# Editing a nanobody against a Toprim domain-containing protein

A surface that mixes nonpolar side chains, exposed backbone and charges of both signs poses a chemical problem: a binder must cover the greasy parts while giving partners to the polar groups it takes out of water. The site considered here, on a Toprim domain-containing protein from Bacillales, spreads that mixture over helices, loops and a strand. The binder is a nanobody with three binding loops, CDR1, CDR2 and CDR3.

Target sequence: MTVEKCIIVEGRSDMLKLAPIISEDVQIVCTNGTISEDALLELIEPYEECKLYTFFDADKSGERLRNLTKRIYSEAVHLLIPRTYIEVANVPSKVLAQRLREARFSVHKRYLV

Starting nanobody: EVQLLESGGGLVQPGGSLRLSCAASGFTFSEELMYWVRQAPGKGPEWVSTISDSGKVKYYADSVKGRFTISRDNSKNTLYLQMNSLRAEDTAVYYCAKVDGPDGNLDSDYRGQGTLVTVSS

Structure prediction before any mutation:
Amino acid sequence: MTVEKCIIVEGRSDMLKLAPIISEDVQIVCTNGTISEDALLELIEPYEECKLYTFFDADKSGERLRNLTKRIYSEAVHLLIPRTYIEVANVPSKVLAQRLREARFSVHKRYLV
Amino acid sequence: EVQLLESGGGLVQPGGSLRLSCAASGFTFSEELMYWVRQAPGKGPEWVSTISDSGKVKYYADSVKGRFTISRDNSKNTLYLQMNSLRAEDTAVYYCAKVDGPDGNLDSDYRGQGTLVTVSS
């Protein structure tokens, strides 16, 4: 695997929102809603060598997924959105870009102004 | 000005294959994430596939996984969609697209005039 970073998100809308912002090779992986511990392990197994990040919603489902990921992958970095937006897909792209840049992702310049 | 020109559509039997091309100009193609969207008659646009600027990271809608392959050639400013095992439900106008600024979406992003794919026996 030539990709060094992986972001785990809840769904396709989150992936489609984040993918255009990032200007480096990053694999975005969707849990597609409720996921068991075993299913999460299988989902992430191909990316175990990557630096793992989560970018889940600011709600109970997102908190459950963050806690589940912490139990399995204690080294994962958890990106957070401002609570007022609730869901990652609702966050303005410039706000997402700022959070990604703070986590040392390369982002496209058009999202930084 | 951004220009996208799709080609390669046509009439094909179920189970057949087509290769779509999209010629791009007016922007730095190698720095842009590109995607394919399709629109069947009487329906809204449906996302099909996305490819990263380097071409290393690819995403597919569940309806096309395993049958369609997105690719790009940054030296030729060209995006491709290889469509195999075509089905009647793949009939649509196919558009290549790039993001239109920080708040773009499937309805507001730049796209070409499209190329018609008809899958019919």

All structures and all effects of edits are computed rather than measured. Numbering is sequential along each chain and follows no antibody scheme. Each variant is made from and compared with the running best, initially the starting nanobody.

## Variant 1: K56Y and V99L

Our calculations indicate that K56Y with V99L disfavors complex formation. In the running best, K56 in CDR2 forms a salt bridge with target D25, and V99 in CDR3 rests against target P20. The variant cannot be placed reliably on the target, so its contacts are unknown. Tyrosine cannot keep the salt bridge, but either edit could be responsible.

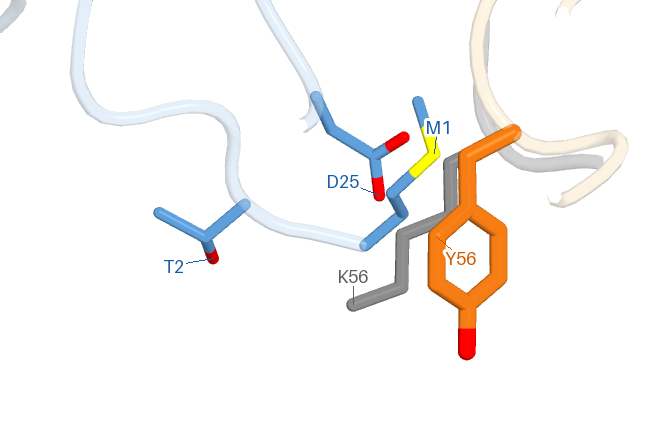
K56Y near target M1, T2 and D25, with the old side chain gray, the new one orange and target residues blue. These views use one predicted model apiece and draw its polar contacts as dashes; the text goes by what most predictions agree on, which may be fewer bonds.

## Variant 2: V57Y

The predicted outcome for V57Y, relative to the running best, is a large loss. V57 in CDR2 lies against target D25, V26 and Q27, where a loop runs into a strand. With tyrosine, no dependable binding geometry emerges. The ring may be too large for a space that suits valine.

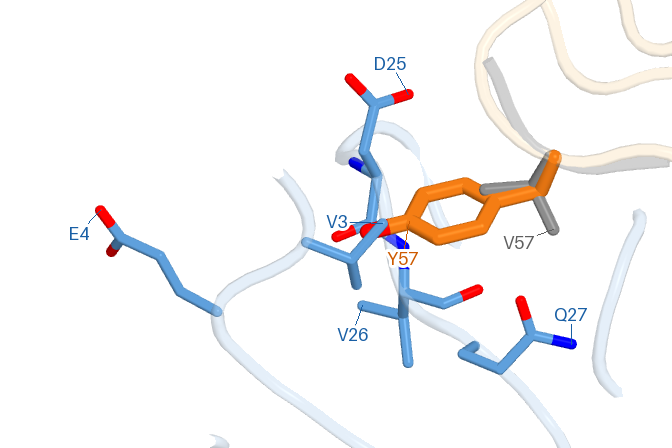
V57Y laid onto the earlier design's pose, near target D25, V26 and Q27.

## Variant 3: E31T and V99W

With E31T and V99W, the nanobody is predicted to bind about as tightly as the running best. Position 31 in CDR1 only grazes target H108 with either side chain. W99 keeps the contact with target P20 and adds a hydrogen bond to target Y111, yet the pair brings no net benefit. Neither edit is kept.

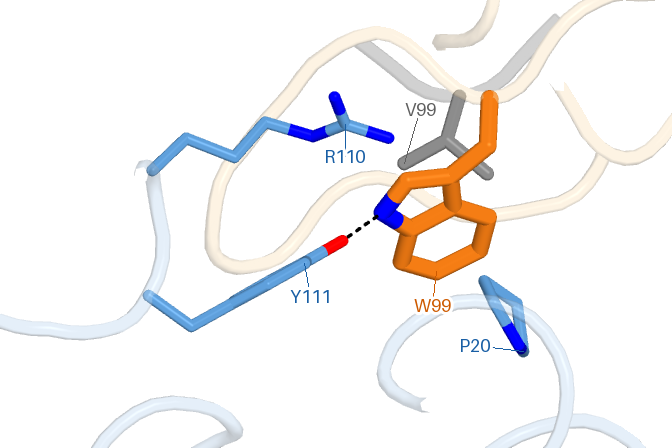
V99W beside target P20, R110 and Y111.

## Variant 4: Y59R

Here is the takeaway for Y59R: predicted binding deteriorates sharply. Y59 in CDR2 does two jobs, nestling against target M15 and I28 and hydrogen-bonding to the I28 backbone. The arginine variant has no trustworthy placement. A flexible, charged chain is probably a poor substitute for a rigid ring on this nonpolar patch.

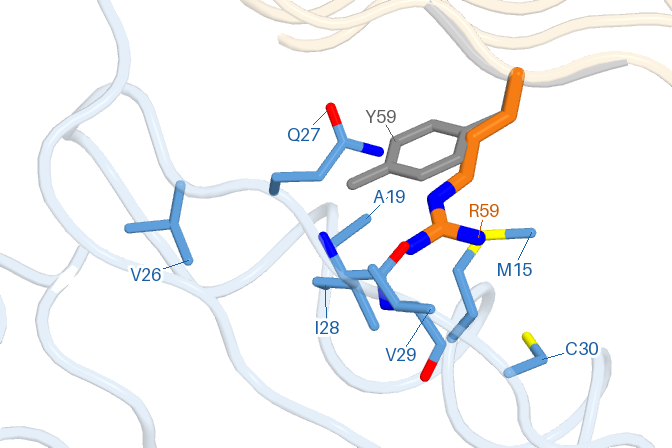
Y59R laid onto the earlier design's pose, near target M15, V26 and I28.

## Variant 5: V99M

The computed binding call for V99M is a loss. Valine sits against target P20, whereas methionine leaves the complex uncertain. Size alone is an unlikely explanation, since the larger tryptophan is tolerated alongside E31T, and the contacts do not settle the matter.

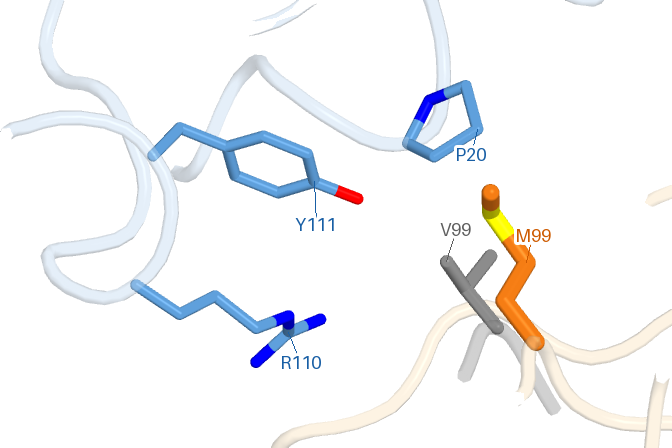
V99M beside target P20, R110 and Y111.

## Variant 6: P102A

Our calculations indicate that P102A favors complex formation. P102 in CDR3 makes a backbone hydrogen bond to target S93 and leans on target K94 and Y111, while alanine only brushes S93 and Y111. These reduced contacts do not explain the gain, though removing proline's ring may let the loop settle more comfortably. P102A joins the running best.

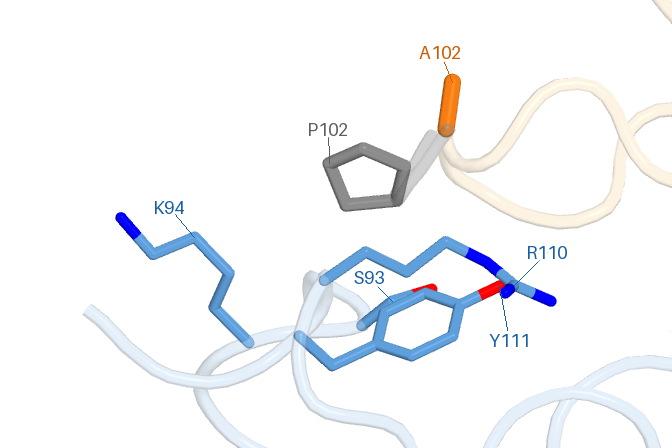
P102A beside target S93, K94, R110 and Y111.

## Variant 7: K56G

Against the running best, the predicted outcome for K56G is a loss. Lysine lies along target D25 and pairs with its charge, while glycine hardly reaches it. This single edit suggests that the salt bridge is useful, consistent with variant 1, although glycine may also loosen CDR2.

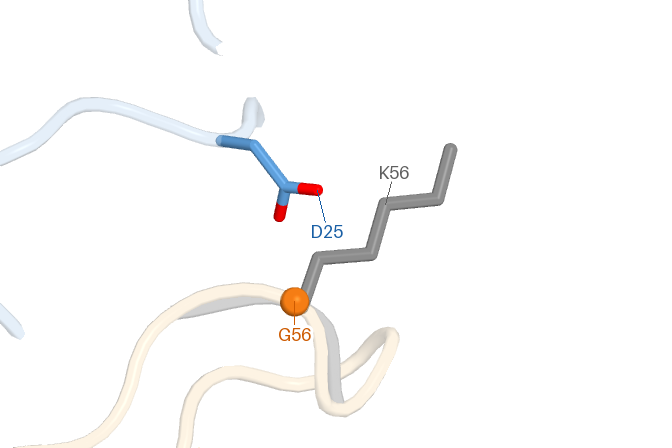
K56G beside target D25.

## Variant 8: L33P and V57A

L33P with V57A is predicted to give a far looser binder than the running best. L33 in CDR1 meets target A19 on a helix, and V57 covers target D25 through Q27. The variant finds no reliable orientation. Proline could distort CDR1 and alanine could leave a gap, but their effects cannot be separated.

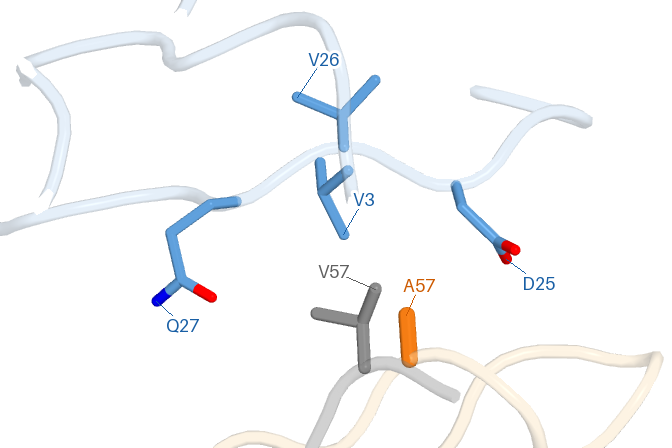
V57A beside target V3, D25, V26 and Q27.

## Variant 9: L33F

The takeaway for L33F is that modelled binding deteriorates greatly. Leucine fits against target A19, whereas phenylalanine yields no well-defined complex. Both are hydrophobic, so the difficulty may lie in fitting a flat ring against the helix.

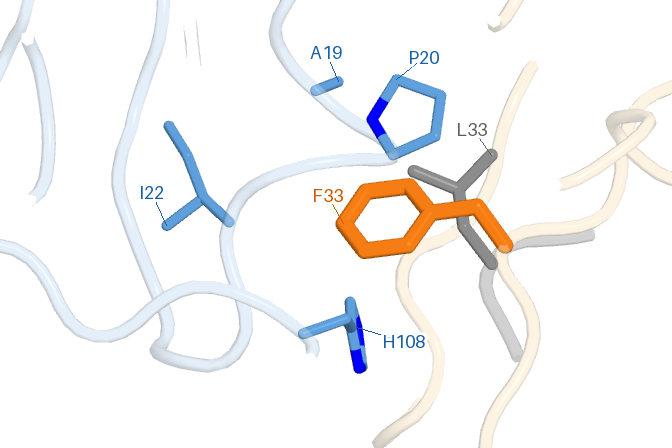
L33F beside target A19, P20, I22 and H108.

## Variant 10: L33W

The computed call for L33W is a large loss. A still bigger ring replaces the leucine next to target A19, and its contacts cannot be assigned with confidence. Crowding is a plausible cause.

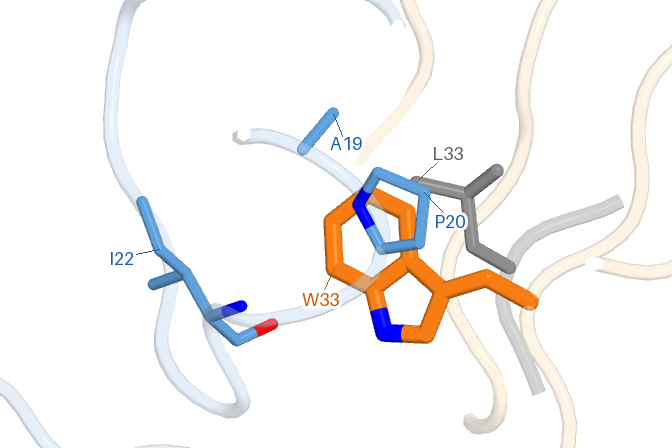
L33W beside target A19, P20 and I22.

## Variant 11: L33I

Our calculations indicate that L33I strongly disfavors complex formation. Leucine's contact with target A19 again gives way to an uncertain arrangement. Isoleucine is the same size as leucine but branches closer to the backbone, so bulk cannot be the whole story. Together, the variants at position 33 suggest a need for leucine's particular shape.

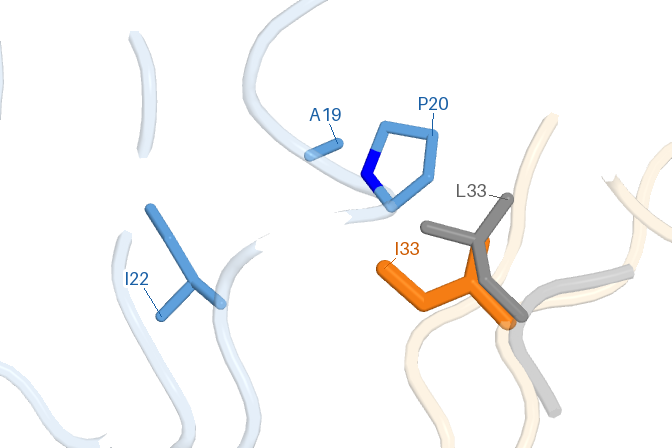
L33I beside target A19, P20 and I22.

## Variant 12: E31S

The predicted outcome for E31S, compared with the running best, is a wash. Glutamate and serine both make only glancing contact with target H108, so this side chain appears to contribute little. E31 stays.

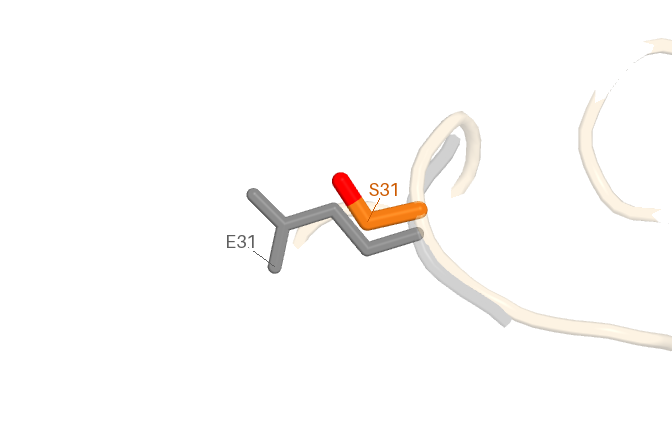
E31S, with no target residue close enough to be drawn.

## Variant 13: S54M

With S54M, the nanobody is expected to bind far more loosely than the running best. S54 in CDR2 hydrogen-bonds to target D25, and the methionine variant cannot be positioned convincingly. Methionine adds bulk and has no hydroxyl to offer the carboxylate, and either change may matter.

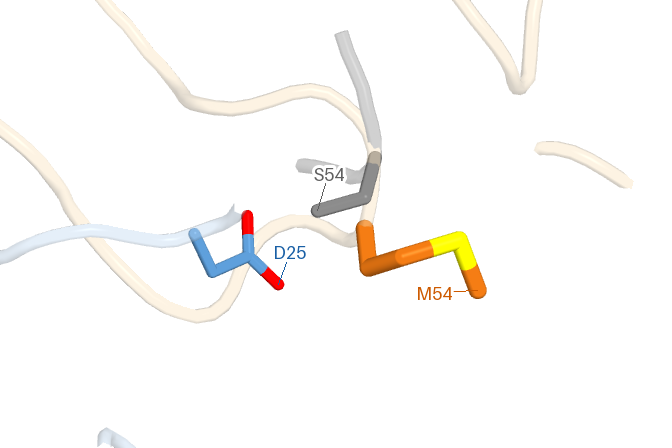
S54M beside target D25.

## Variant 14: Y59V

The takeaway for Y59V is that predicted binding falls steeply. In the running best, Y59 contacts target M15 and I28 and hydrogen-bonds to the backbone of target V26 and I28. Valine, which gives no dependable complex, is nonpolar but lacks the reach and the hydroxyl. Read with Y59R, this suggests that the site favors tyrosine's combination of ring and polar tip.

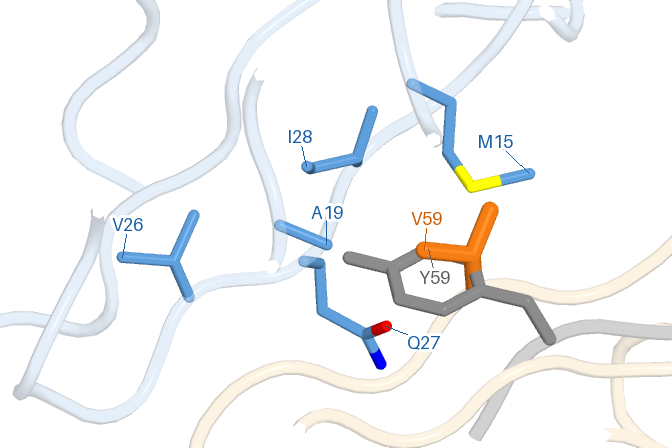
Y59V beside target M15, V26 and I28.

## Variant 15: S52N

The computed binding call for S52N is a gain. S52 in CDR2 scarcely reaches target D25, whereas the longer asparagine hydrogen-bonds to it. Binder K56 also picks up a contact with target M1. Giving the carboxylate another donor probably accounts for the benefit, and S52N is carried forward with P102A.

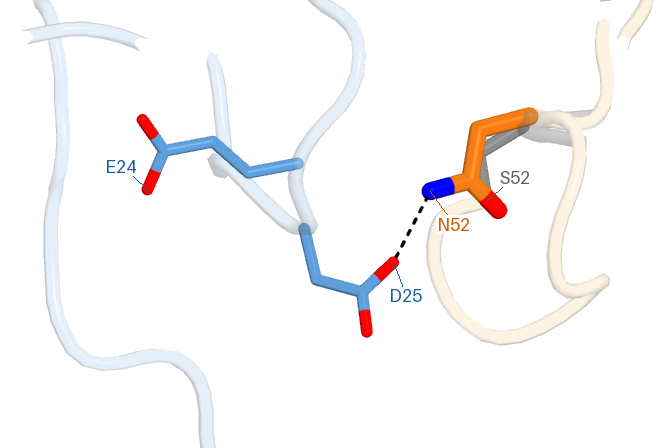
S52N beside target E24 and D25.

## Variant 16: S54D

Our calculations indicate that S54D strongly disfavors complex formation. Serine hydrogen-bonds to target D25, while the aspartate variant's placement is unresolved. Aspartate would bring a negative charge next to another. Like methionine, it also removes a donor, the likeliest common cause of both losses.

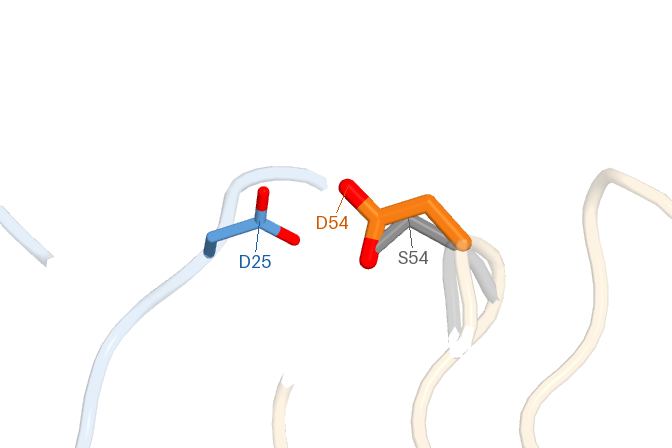
S54D laid onto the earlier design's pose, beside target D25.

## Variant 17: E32Y and A102K

The predicted outcome for E32Y with A102K, against the running best, is a gain. In CDR1, E32's salt bridge with target R110 is replaced by a tyrosine lying against that arginine, a pairing that often suits aromatic rings. In CDR3, A102, which by now rests on target K94, becomes a lysine with a backbone hydrogen bond to target S93.

Elsewhere, binder E31 gains a backbone hydrogen bond to target R110. Binder D53 hydrogen-bonds to target H108 and is no longer close to the like charge of target D25. The benefit may come from this wider adjustment, and neither edit can be credited alone. Both are kept.

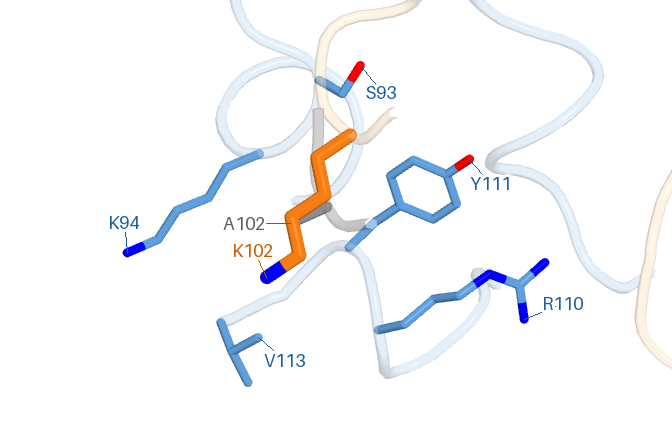
A102K beside target S93, K94, R110 and Y111.

## The best design

The best design overall carries E32Y, S52N and P102K, the last by way of alanine. It is predicted to bind far better than the starting nanobody, and its interface is modelled with confidence.

Final sequence: EVQLLESGGGLVQPGGSLRLSCAASGFTFSEYLMYWVRQAPGKGPEWVSTINDSGKVKYYADSVKGRFTISRDNSKNTLYLQMNSLRAEDTAVYYCAKVDGKDGNLDSDYRGQGTLVTVSS

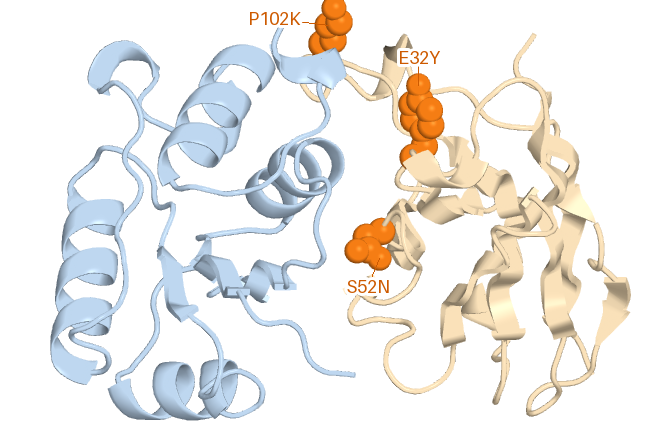
The whole final complex, with the target pale blue, the binder pale orange and the side chains that differ from the start as orange spheres.

## What this target wants from a binder

The predictions favor hydrogen-bond donors and a positive charge around target D25, supplied by binder N52, S54 and K56. Nearby they favor closely fitted shapes: leucine at binder position 33 against target A19 and P20, compact valine at 57 over target D25 through Q27, and tyrosine at 59 reaching both target M15 and the I28 backbone. Binder framework residue W47 covers target R12, M15 and L16, though no variant tests it.

Toward target S93, R110 and Y111 there appears to be more freedom. The predictions favor binder Y32 and K102 as a pair, and alanine over proline at 102. Binder position 31 tolerates serine, while valine at 99 remains a sound partner for target P20.

The changes to avoid, by these predictions, are reshaping L33, putting a large ring at 57 or methionine at 99, replacing Y59, and depriving target D25 of its polar partners or facing it with an acid at binder position 54.